Scientist: The target is a hemerythrin-like metal-binding protein: MAFLKWSESLSVHVTEIDEQHQKLIQLINTLHDAMLEKKGKEVLGKILDELAAYTVYHFSTEEKYMEQCGYPGLAFHKKEHDTFVGKVESLIQDYQANKLGITIELMTFLKDWVSNHIQITDKKYSDTFNKNGII

The starting binder is a nanobody: EVQLVESGGGVVQPGGSLRLSCAASGFTFDINVAYWYRQAAGIERELIARIIGDRFIYYVDSVKGRFTISRDNSENTMYLQMNSLRAEDTGLYYCAAMIYEPYTGGREDYWGQGTLVTVSS

Modelled complex:
Amino acid sequence: MAFLKWSESLSVHVTEIDEQHQKLIQLINTLHDAMLEKKGKEVLGKILDELAAYTVYHFSTEEKYMEQCGYPGLAFHKKEHDTFVGKVESLIQDYQANKLGITIELMTFLKDWVSNHIQITDKKYSDTFNKNGII
Amino acid sequence: EVQLVESGGGVVQPGGSLRLSCAASGFTFDINVAYWYRQAAGIERELIARIIGDRFIYYVDSVKGRFTISRDNSENTMYLQMNSLRAEDTGLYYCAAMIYEPYTGGREDYWGQGTLVTVSS
Repeated sequence: MAFLKWSESLSVHVTEIDEQHQKLIQLINTLHDAMLEKKGKEVLGKILDELAAYTVYHFSTEEKYMEQCGYPGLAFHKKEHDTFVGKVESLIQDYQANKLGITIELMTFLKDWVSNHIQITDKKYSDTFNKNGII
Repeated sequence: EVQLVESGGGVVQPGGSLRLSCAASGFTFDINVAYWYRQAAGIERELIARIIGDRFIYYVDSVKGRFTISRDNSENTMYLQMNSLRAEDTGLYYCAAMIYEPYTGGREDYWGQGTLVTVSS
């Protein structure tokens, strides 16, 4: 059973964004599985770097569409993105400096943040995007 | 094909500066992870700097404040500016990239051949 499962309840009704959410979920599961298999620091660090790079890419896609659509919630949504990116930045720095490891508590935070952000904050833009031809 | 080519290594006195370049072909740095590693003789290579999308920049403590990683996407080149060089900075310097392939869903690591930096009095 995957640590975080895609389901239709996570859809934001925009095909490109749903695909990006599924990739983000896949990366979270990959990091979780590598942690459980006790993979070494370099392997876990590379997966964490990939997750961070994809997160920034994905948030940039969403924010681009929000700007194009004149989405009134952009400022609030971007603040959630910036807060999460800041936490990921701190995590990566501490991990590379041997100040912390990848733990189940950390993985649970990532899972819960991502699923809640998609289900609550992302879904708010669905109608606006669809009305502007972003499907 | 993906290639990374380092240049800019050489011999320098302690306190001196060097700027390393890593020219990339077959991919772009903009959404990928780029790294500088250092390997002294008889020691495993050490990650010394990393940049992800201009937002996540990491330096190992021993180079923090002295080295600056940067990239120029128009030249598809990553740089490492090394100031206040010390004897312990001597080693073979590698650039590396982790490249995301959206169609295959995989990421692959690529390495340059290395450029030698010697800091000696």

Where do they meet?

Colleague: On a helical face of the target, where Ala52, Ala53, Tyr54, Val56, Tyr57, Val85 and Ile92 lie among acidic residues such as Asp49, Glu50, Asp82 and Glu89. Numbering runs sequentially along each chain, not by an antibody scheme. All structures and effects come from comparing computed models, not from measurement.

Scientist: The first step is p.Ile31Leu in CDR1, where the isoleucine rests against target Tyr57. What happens?

Colleague: The modelled interaction is essentially unchanged, so the start remains the parent sequence, the best so far and the base for the next mutation. Leucine also reaches Tyr57, suggesting that either shape serves. Elsewhere, binder Arg55 switches its salt bridge from target Asp82 to Glu89.

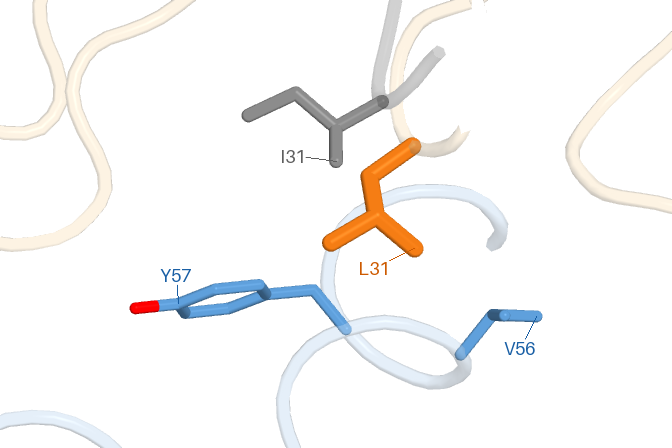
The p.Ile31Leu site, with the old side chain gray, the new one orange, and target Val56 and Tyr57 blue. Only one of the repeated predictions is pictured each time, with dashes for its possible hydrogen bonds; the text goes by what most predictions agree on, which may be fewer bonds.

Scientist: In CDR2, Phe56 touches target Ala52, Val56, Val85, Val88 and Glu89. What does p.Phe56Ile do?

Colleague: It strengthens the modelled interaction and enters the parent sequence. Isoleucine keeps only Val85 and Glu89. Binder Arg50 now leans on target Asp49 and hydrogen-bonds to Gln96, while binder Tyr100 leaves target Tyr54. A smaller hydrophobic group may let its neighbours settle better.

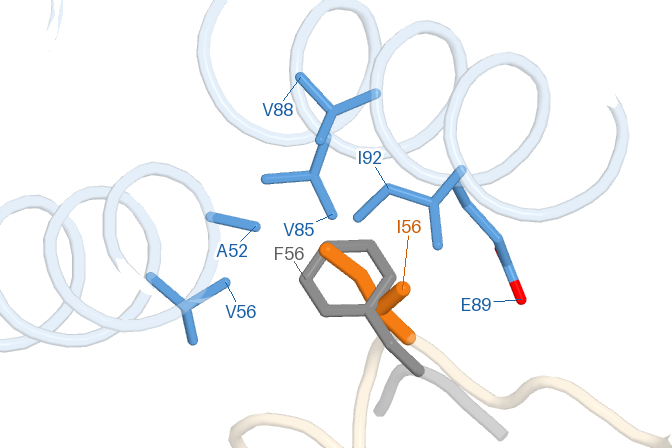
The p.Phe56Ile site with target Ala52, Val56, Val85, Val88, Glu89 and Ile92.

Scientist: And p.Ile52Val? That CDR2 isoleucine lies against target Asp49, Ala52 and Ala53.

Colleague: The modelled interaction gets much weaker, and the binder can no longer be placed reliably. Alanines project very little from a helix, so the extra reach of isoleucine is probably needed to meet them.

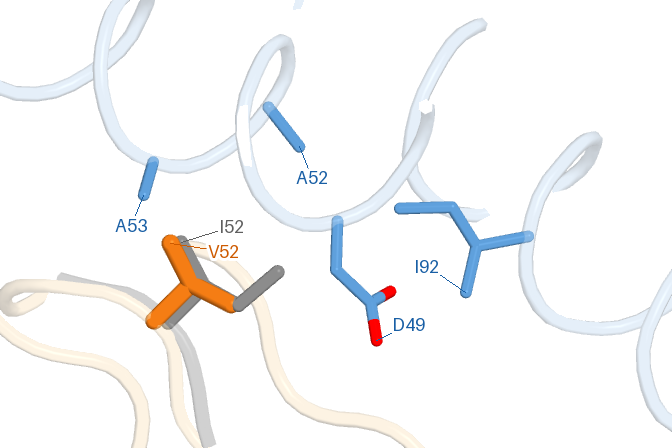
The p.Ile52Val site with target Asp49, Ala52, Ala53 and Ile92.

Scientist: Binder Ile56 contacts target Val85 and Glu89. How does p.Ile56Asp fare?

Colleague: Predicted binding drops sharply, with no dependable arrangement of the complex. A carboxylate is likely a poor partner for both a nonpolar valine and a negative glutamate.

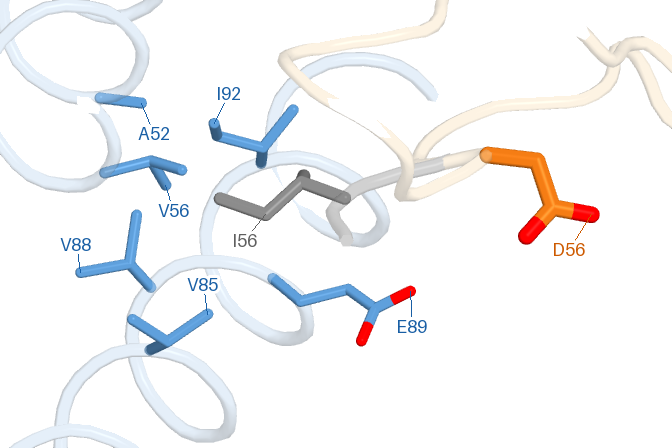
The p.Ile56Asp variant laid onto the earlier design's pose, with target residues including Val85 and Glu89.

Scientist: In CDR3, Met98 lies along target Lys46, Asp49 and Glu50. What about p.Met98Glu?

Colleague: This gives a far weaker modelled interaction and leaves the binder's position uncertain. Glutamate could in principle pair with the lysine, but losing a nonpolar chain and adding negative charge beside the acids probably outweighs that.

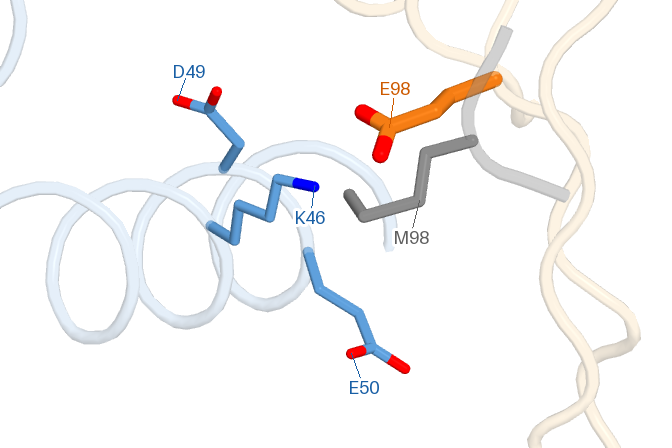
The p.Met98Glu site with target Lys46, Asp49 and Glu50.

Scientist: Arg107, also in CDR3, touches target Lys46 and forms a salt bridge with Glu50. What follows from p.Arg107Asp?

Colleague: The modelled interaction weakens. The aspartate sits near Glu50, so an attraction gives way to a meeting of like charges, which is the likely cost.

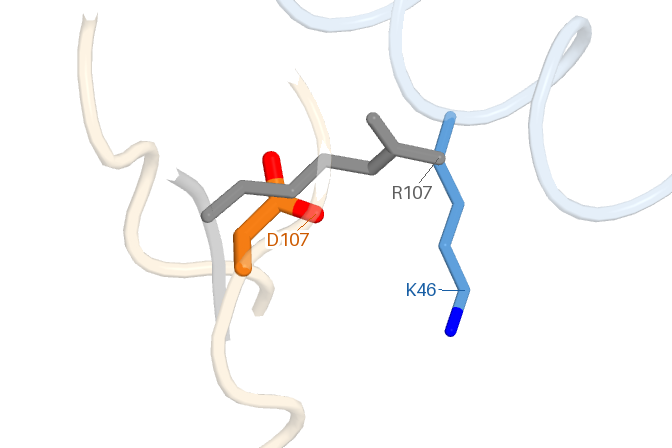
The p.Arg107Asp site with target Lys46, the old binder laid onto the new pose.

Scientist: Suppose binder Met98, against target Lys46, Asp49 and Glu50, takes the neutral mutation p.Met98Asn.

Colleague: The computed interaction is much weaker than the parent sequence's. Asparagine makes no lasting contact with the target. Charge therefore cannot explain both results here, and methionine's long, nonpolar chain seems to matter.

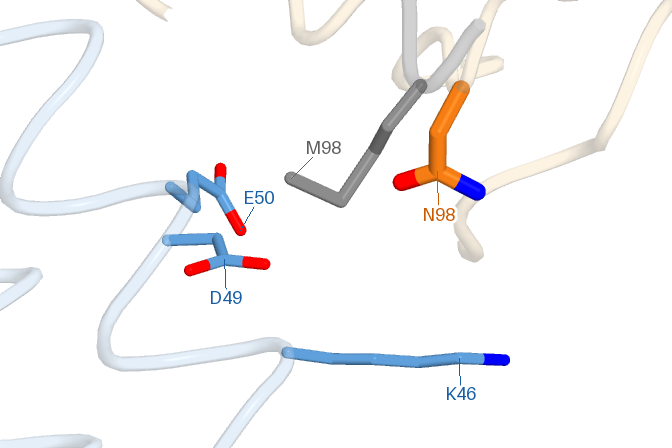
The p.Met98Asn site with target Lys46, Asp49 and Glu50.

Scientist: Ile99 in CDR3 has no consistent contact with the target. What does p.Ile99Trp bring?

Colleague: A weaker modelled interaction. Tryptophan finds no steady partner either, although binder Tyr100 regains target Tyr54. The contacts don't explain the loss.

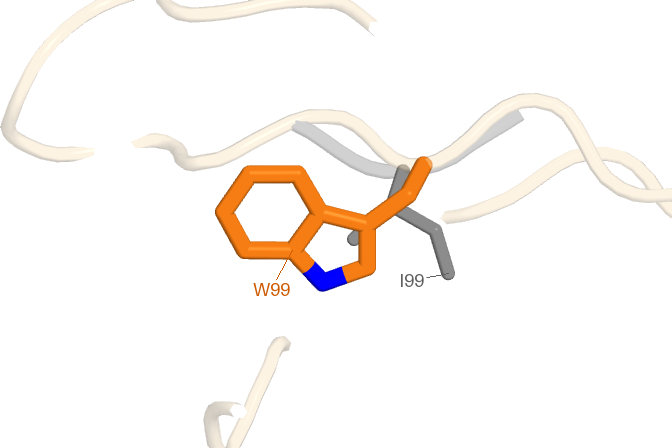
The p.Ile99Trp site, with no target residue close enough to draw.

Scientist: Arg55 in CDR2 lies over target Val56 and Val85 and bridges to Asp82, but is also near the positive Lys78. How does p.Arg55Trp turn out?

Colleague: The predicted interaction weakens greatly. Tryptophan retains only Val85. Binder Tyr58 loses target Gln93, while binder Tyr100 picks up target Tyr54. Arginine probably suits this spot because its hydrocarbon stem covers valine while its tip reaches an acid, and tryptophan cannot supply that charge.

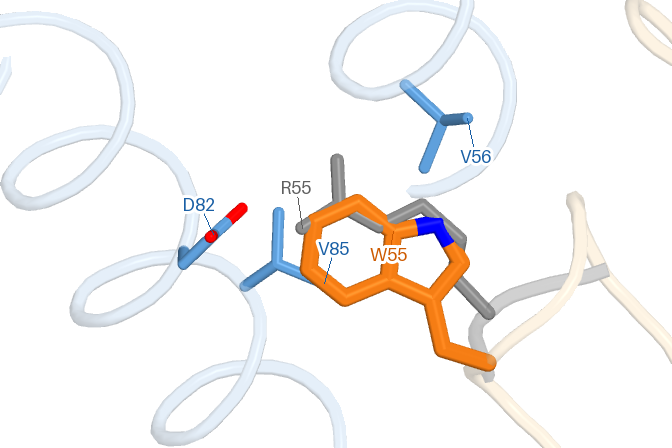
The p.Arg55Trp site with target Val56, Asp82 and Val85.

Scientist: The next step is p.Tyr35Arg in CDR1, where the tyrosine hydrogen-bonds to target Asp49.

Colleague: The modelled interaction gets weaker, even though arginine forms a salt bridge with Asp49. Binder Arg50 is already beside that acid, so another positive group may not repay the cost of shedding its water.

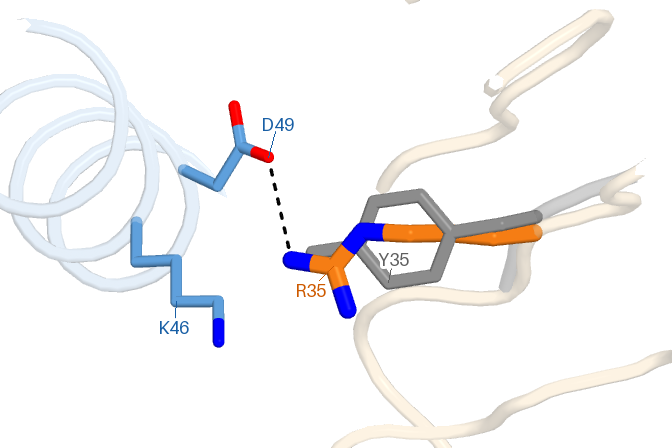
The p.Tyr35Arg site with target Lys46 and Asp49.

Scientist: What about p.Ile56Thr, at the binder position facing target Val85 and Glu89?

Colleague: Expected binding is far weaker, and no trustworthy placement emerges. Threonine branches at the beta carbon as isoleucine does, but it is shorter and polar, so branching alone seems insufficient.

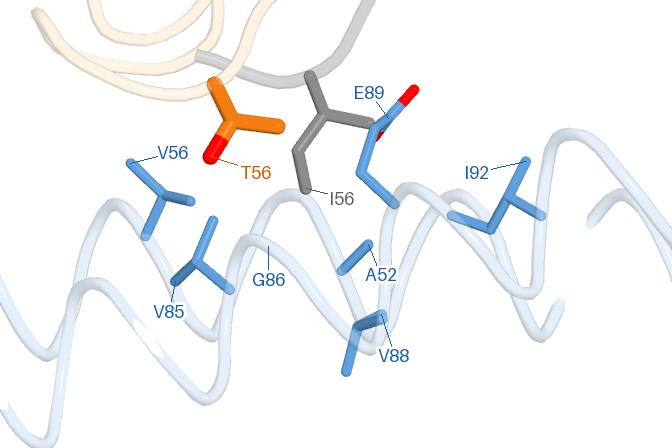
The p.Ile56Thr site with target residues including Val85, Val88, Glu89 and Ile92.

Scientist: Glu108 in CDR3 has no consistent contact with the target. What does p.Glu108Leu bring?

Colleague: The modelled interaction gets much stronger, and the mutation joins p.Phe56Ile in the parent sequence. Leucine has no steady target contact either, but the binder shifts. Its Asn32 replaces its Ile31 against target Tyr57, its Ile52 reaches target Val56, and its Arg55 bridges to target Glu89. Binder Val33 loses its contact with target Asp49, and binder Tyr35 its hydrogen bond there. Removing a negative charge may help against this acidic face, or the loop may sit differently, but no direct contact of the leucine explains the gain.

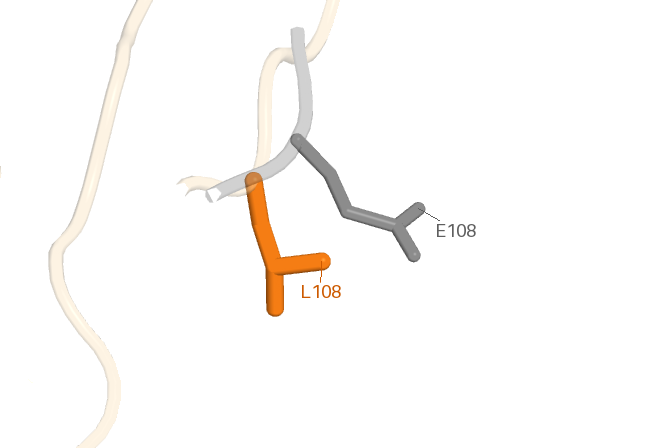
The p.Glu108Leu site, the old binder laid onto the new pose, with no target residue close enough to draw.

Scientist: Tyr100 in CDR3 now nestles against target Ala53, Tyr54 and Tyr57. What is the effect of p.Tyr100Arg?

Colleague: It weakens the predicted interaction. Arginine keeps only Tyr54, and the binder moves again. Its Asn32, Ile52 and Arg55 lose the contacts they just gained, its Val33 and Tyr35 return to target Asp49, and Tyr35 also meets target Lys46. The flat ring probably fits this aromatic patch better and helps hold the orientation.

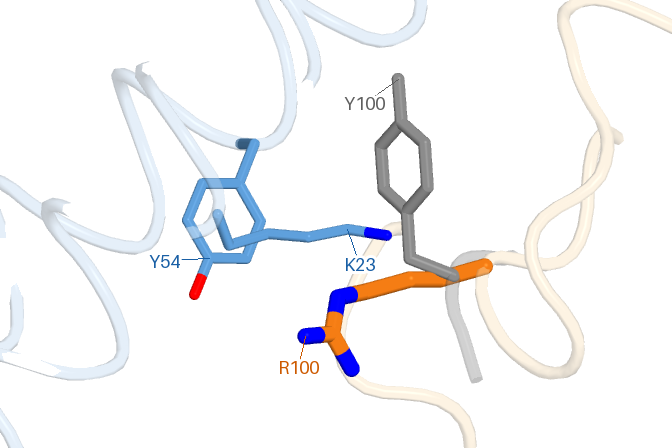
The p.Tyr100Arg site with target Lys23 and Tyr54, the old binder laid onto the new pose.

Scientist: Arg50 in CDR2 has a salt bridge to target Asp49. And with p.Arg50Asp?

Colleague: There is a large loss in modelled strength. The new aspartate lies near Asp49, and repulsion plausibly drives the shift that follows. Binder Asn32 and Tyr103 lose target Tyr57 and Glu16, respectively. Binder Arg55 trades target Glu89 for Asp82, and the backbone of binder Ile57 hydrogen-bonds to target Gln93.

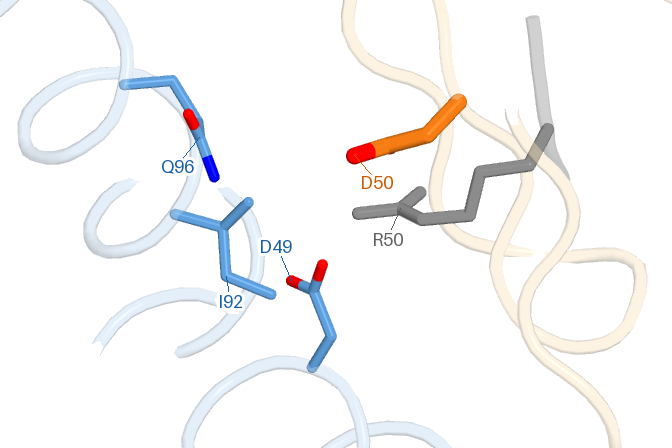
The p.Arg50Asp site with target Asp49, Ile92 and Gln96.

Scientist: In the current parent sequence, Ile56 rests on target Glu89. How does p.Ile56Gly compare?

Colleague: Its modelled interaction is much weaker. Glycine only grazes target Val85 and Glu89, and the binder repositions. Its Arg50 bridges to Glu89, its Arg55 leaves that acid for target Glu63 and nears Lys78, and its Tyr103 loses target Glu16. The new salt bridges apparently cannot replace a hydrophobic side chain, and glycine may also loosen the loop.

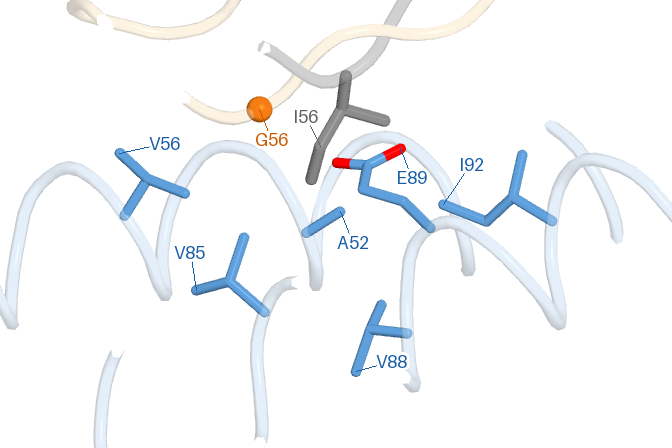
The p.Ile56Gly site with target residues including Val85, Val88, Glu89 and Ile92.

Scientist: And p.Ile56Leu, exchanging that same isoleucine on target Glu89 for its isomer?

Colleague: Predicted binding falls steeply. Leucine touches target Val85 and Glu89, and binder Arg107 gains a salt bridge to target Glu50, while binder Tyr103 loses target Glu16. Those contacts don't readily explain so large a drop. With the other variants here, it suggests that exact shape matters as well as hydrophobicity.

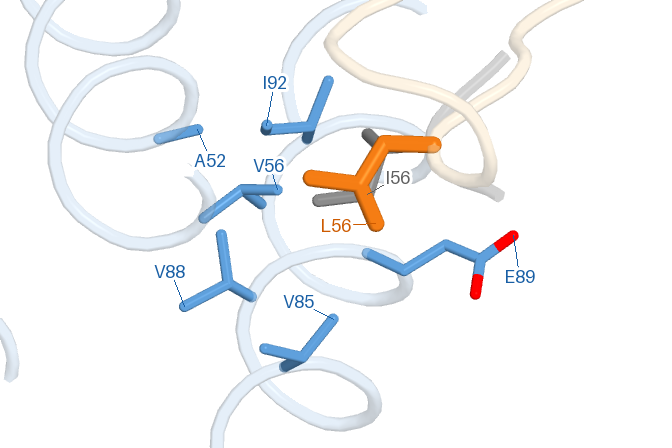
The p.Ile56Leu site with target residues including Val85, Val88, Glu89 and Ile92.

Scientist: Val33 in CDR1 now just brushes target Ala53. What happens with p.Val33Thr?

Colleague: The modelled interaction gets stronger, and the parent sequence takes up the mutation. Threonine also only skims Ala53, but binder Asn32 leaves target Tyr57 to lie against Ala53 and hydrogen-bond to its backbone. Binder Ile52 exchanges target Val56 for Asp49. The benefit may be indirect, with a polar group of similar size helping its neighbour into place.

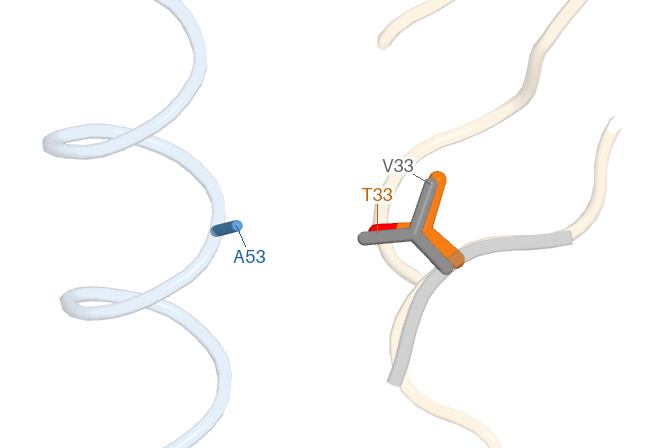
The p.Val33Thr site with target Ala53.

Scientist: Which design ranks highest overall?

Colleague: The one carrying p.Val33Thr, p.Phe56Ile and p.Glu108Leu. Its interface is predicted with confidence, and its modelled interaction is far stronger than the start's.

Its sequence is: EVQLVESGGGVVQPGGSLRLSCAASGFTFDINTAYWYRQAAGIERELIARIIGDRIIYYVDSVKGRFTISRDNSENTMYLQMNSLRAEDTGLYYCAAMIYEPYTGGRLDYWGQGTLVTVSS

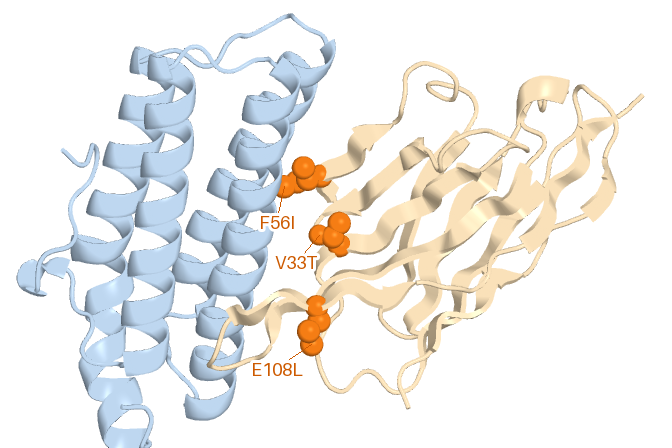
The whole final complex, with the target pale blue, the binder pale orange, and side chains that differ from the start as orange spheres.

Scientist: So what does this target want from a binder?

Colleague: The predictions favor a closely fitted hydrophobic CDR2 with positive charges alongside. Binder Ile52 covers target Asp49, Ala52 and Ala53, and binder Ile56 meets target Glu89 and Ile92. Isoleucine outranks every alternative tried at both positions. Binder Arg50 and Arg55 pair with target Asp49 and Glu89, respectively.

In CDR3, they favor an aromatic Tyr100 against the target's tyrosines and, judging from steps before the binder shifts, a long nonpolar Met98 and a positive Arg107. Binder Leu108 and Thr33 are preferred despite little or no direct contact. The interface also joins binder Asp30, Asn32, Tyr58, Glu101 and Tyr103 to target Lys64, Ala53, Gln96, Tyr57 and Glu16, in that order, though no mutation tests those positions.

The predictions disfavor acids at binder positions 50, 56, 98 and 107, which lie near target carboxylates, as well as shortening Ile52, Ile56 or Met98 and placing tryptophan at 55 or 99. Nor does an acidic face welcome arginine everywhere: at binder positions 35 and 100, the models prefer tyrosine.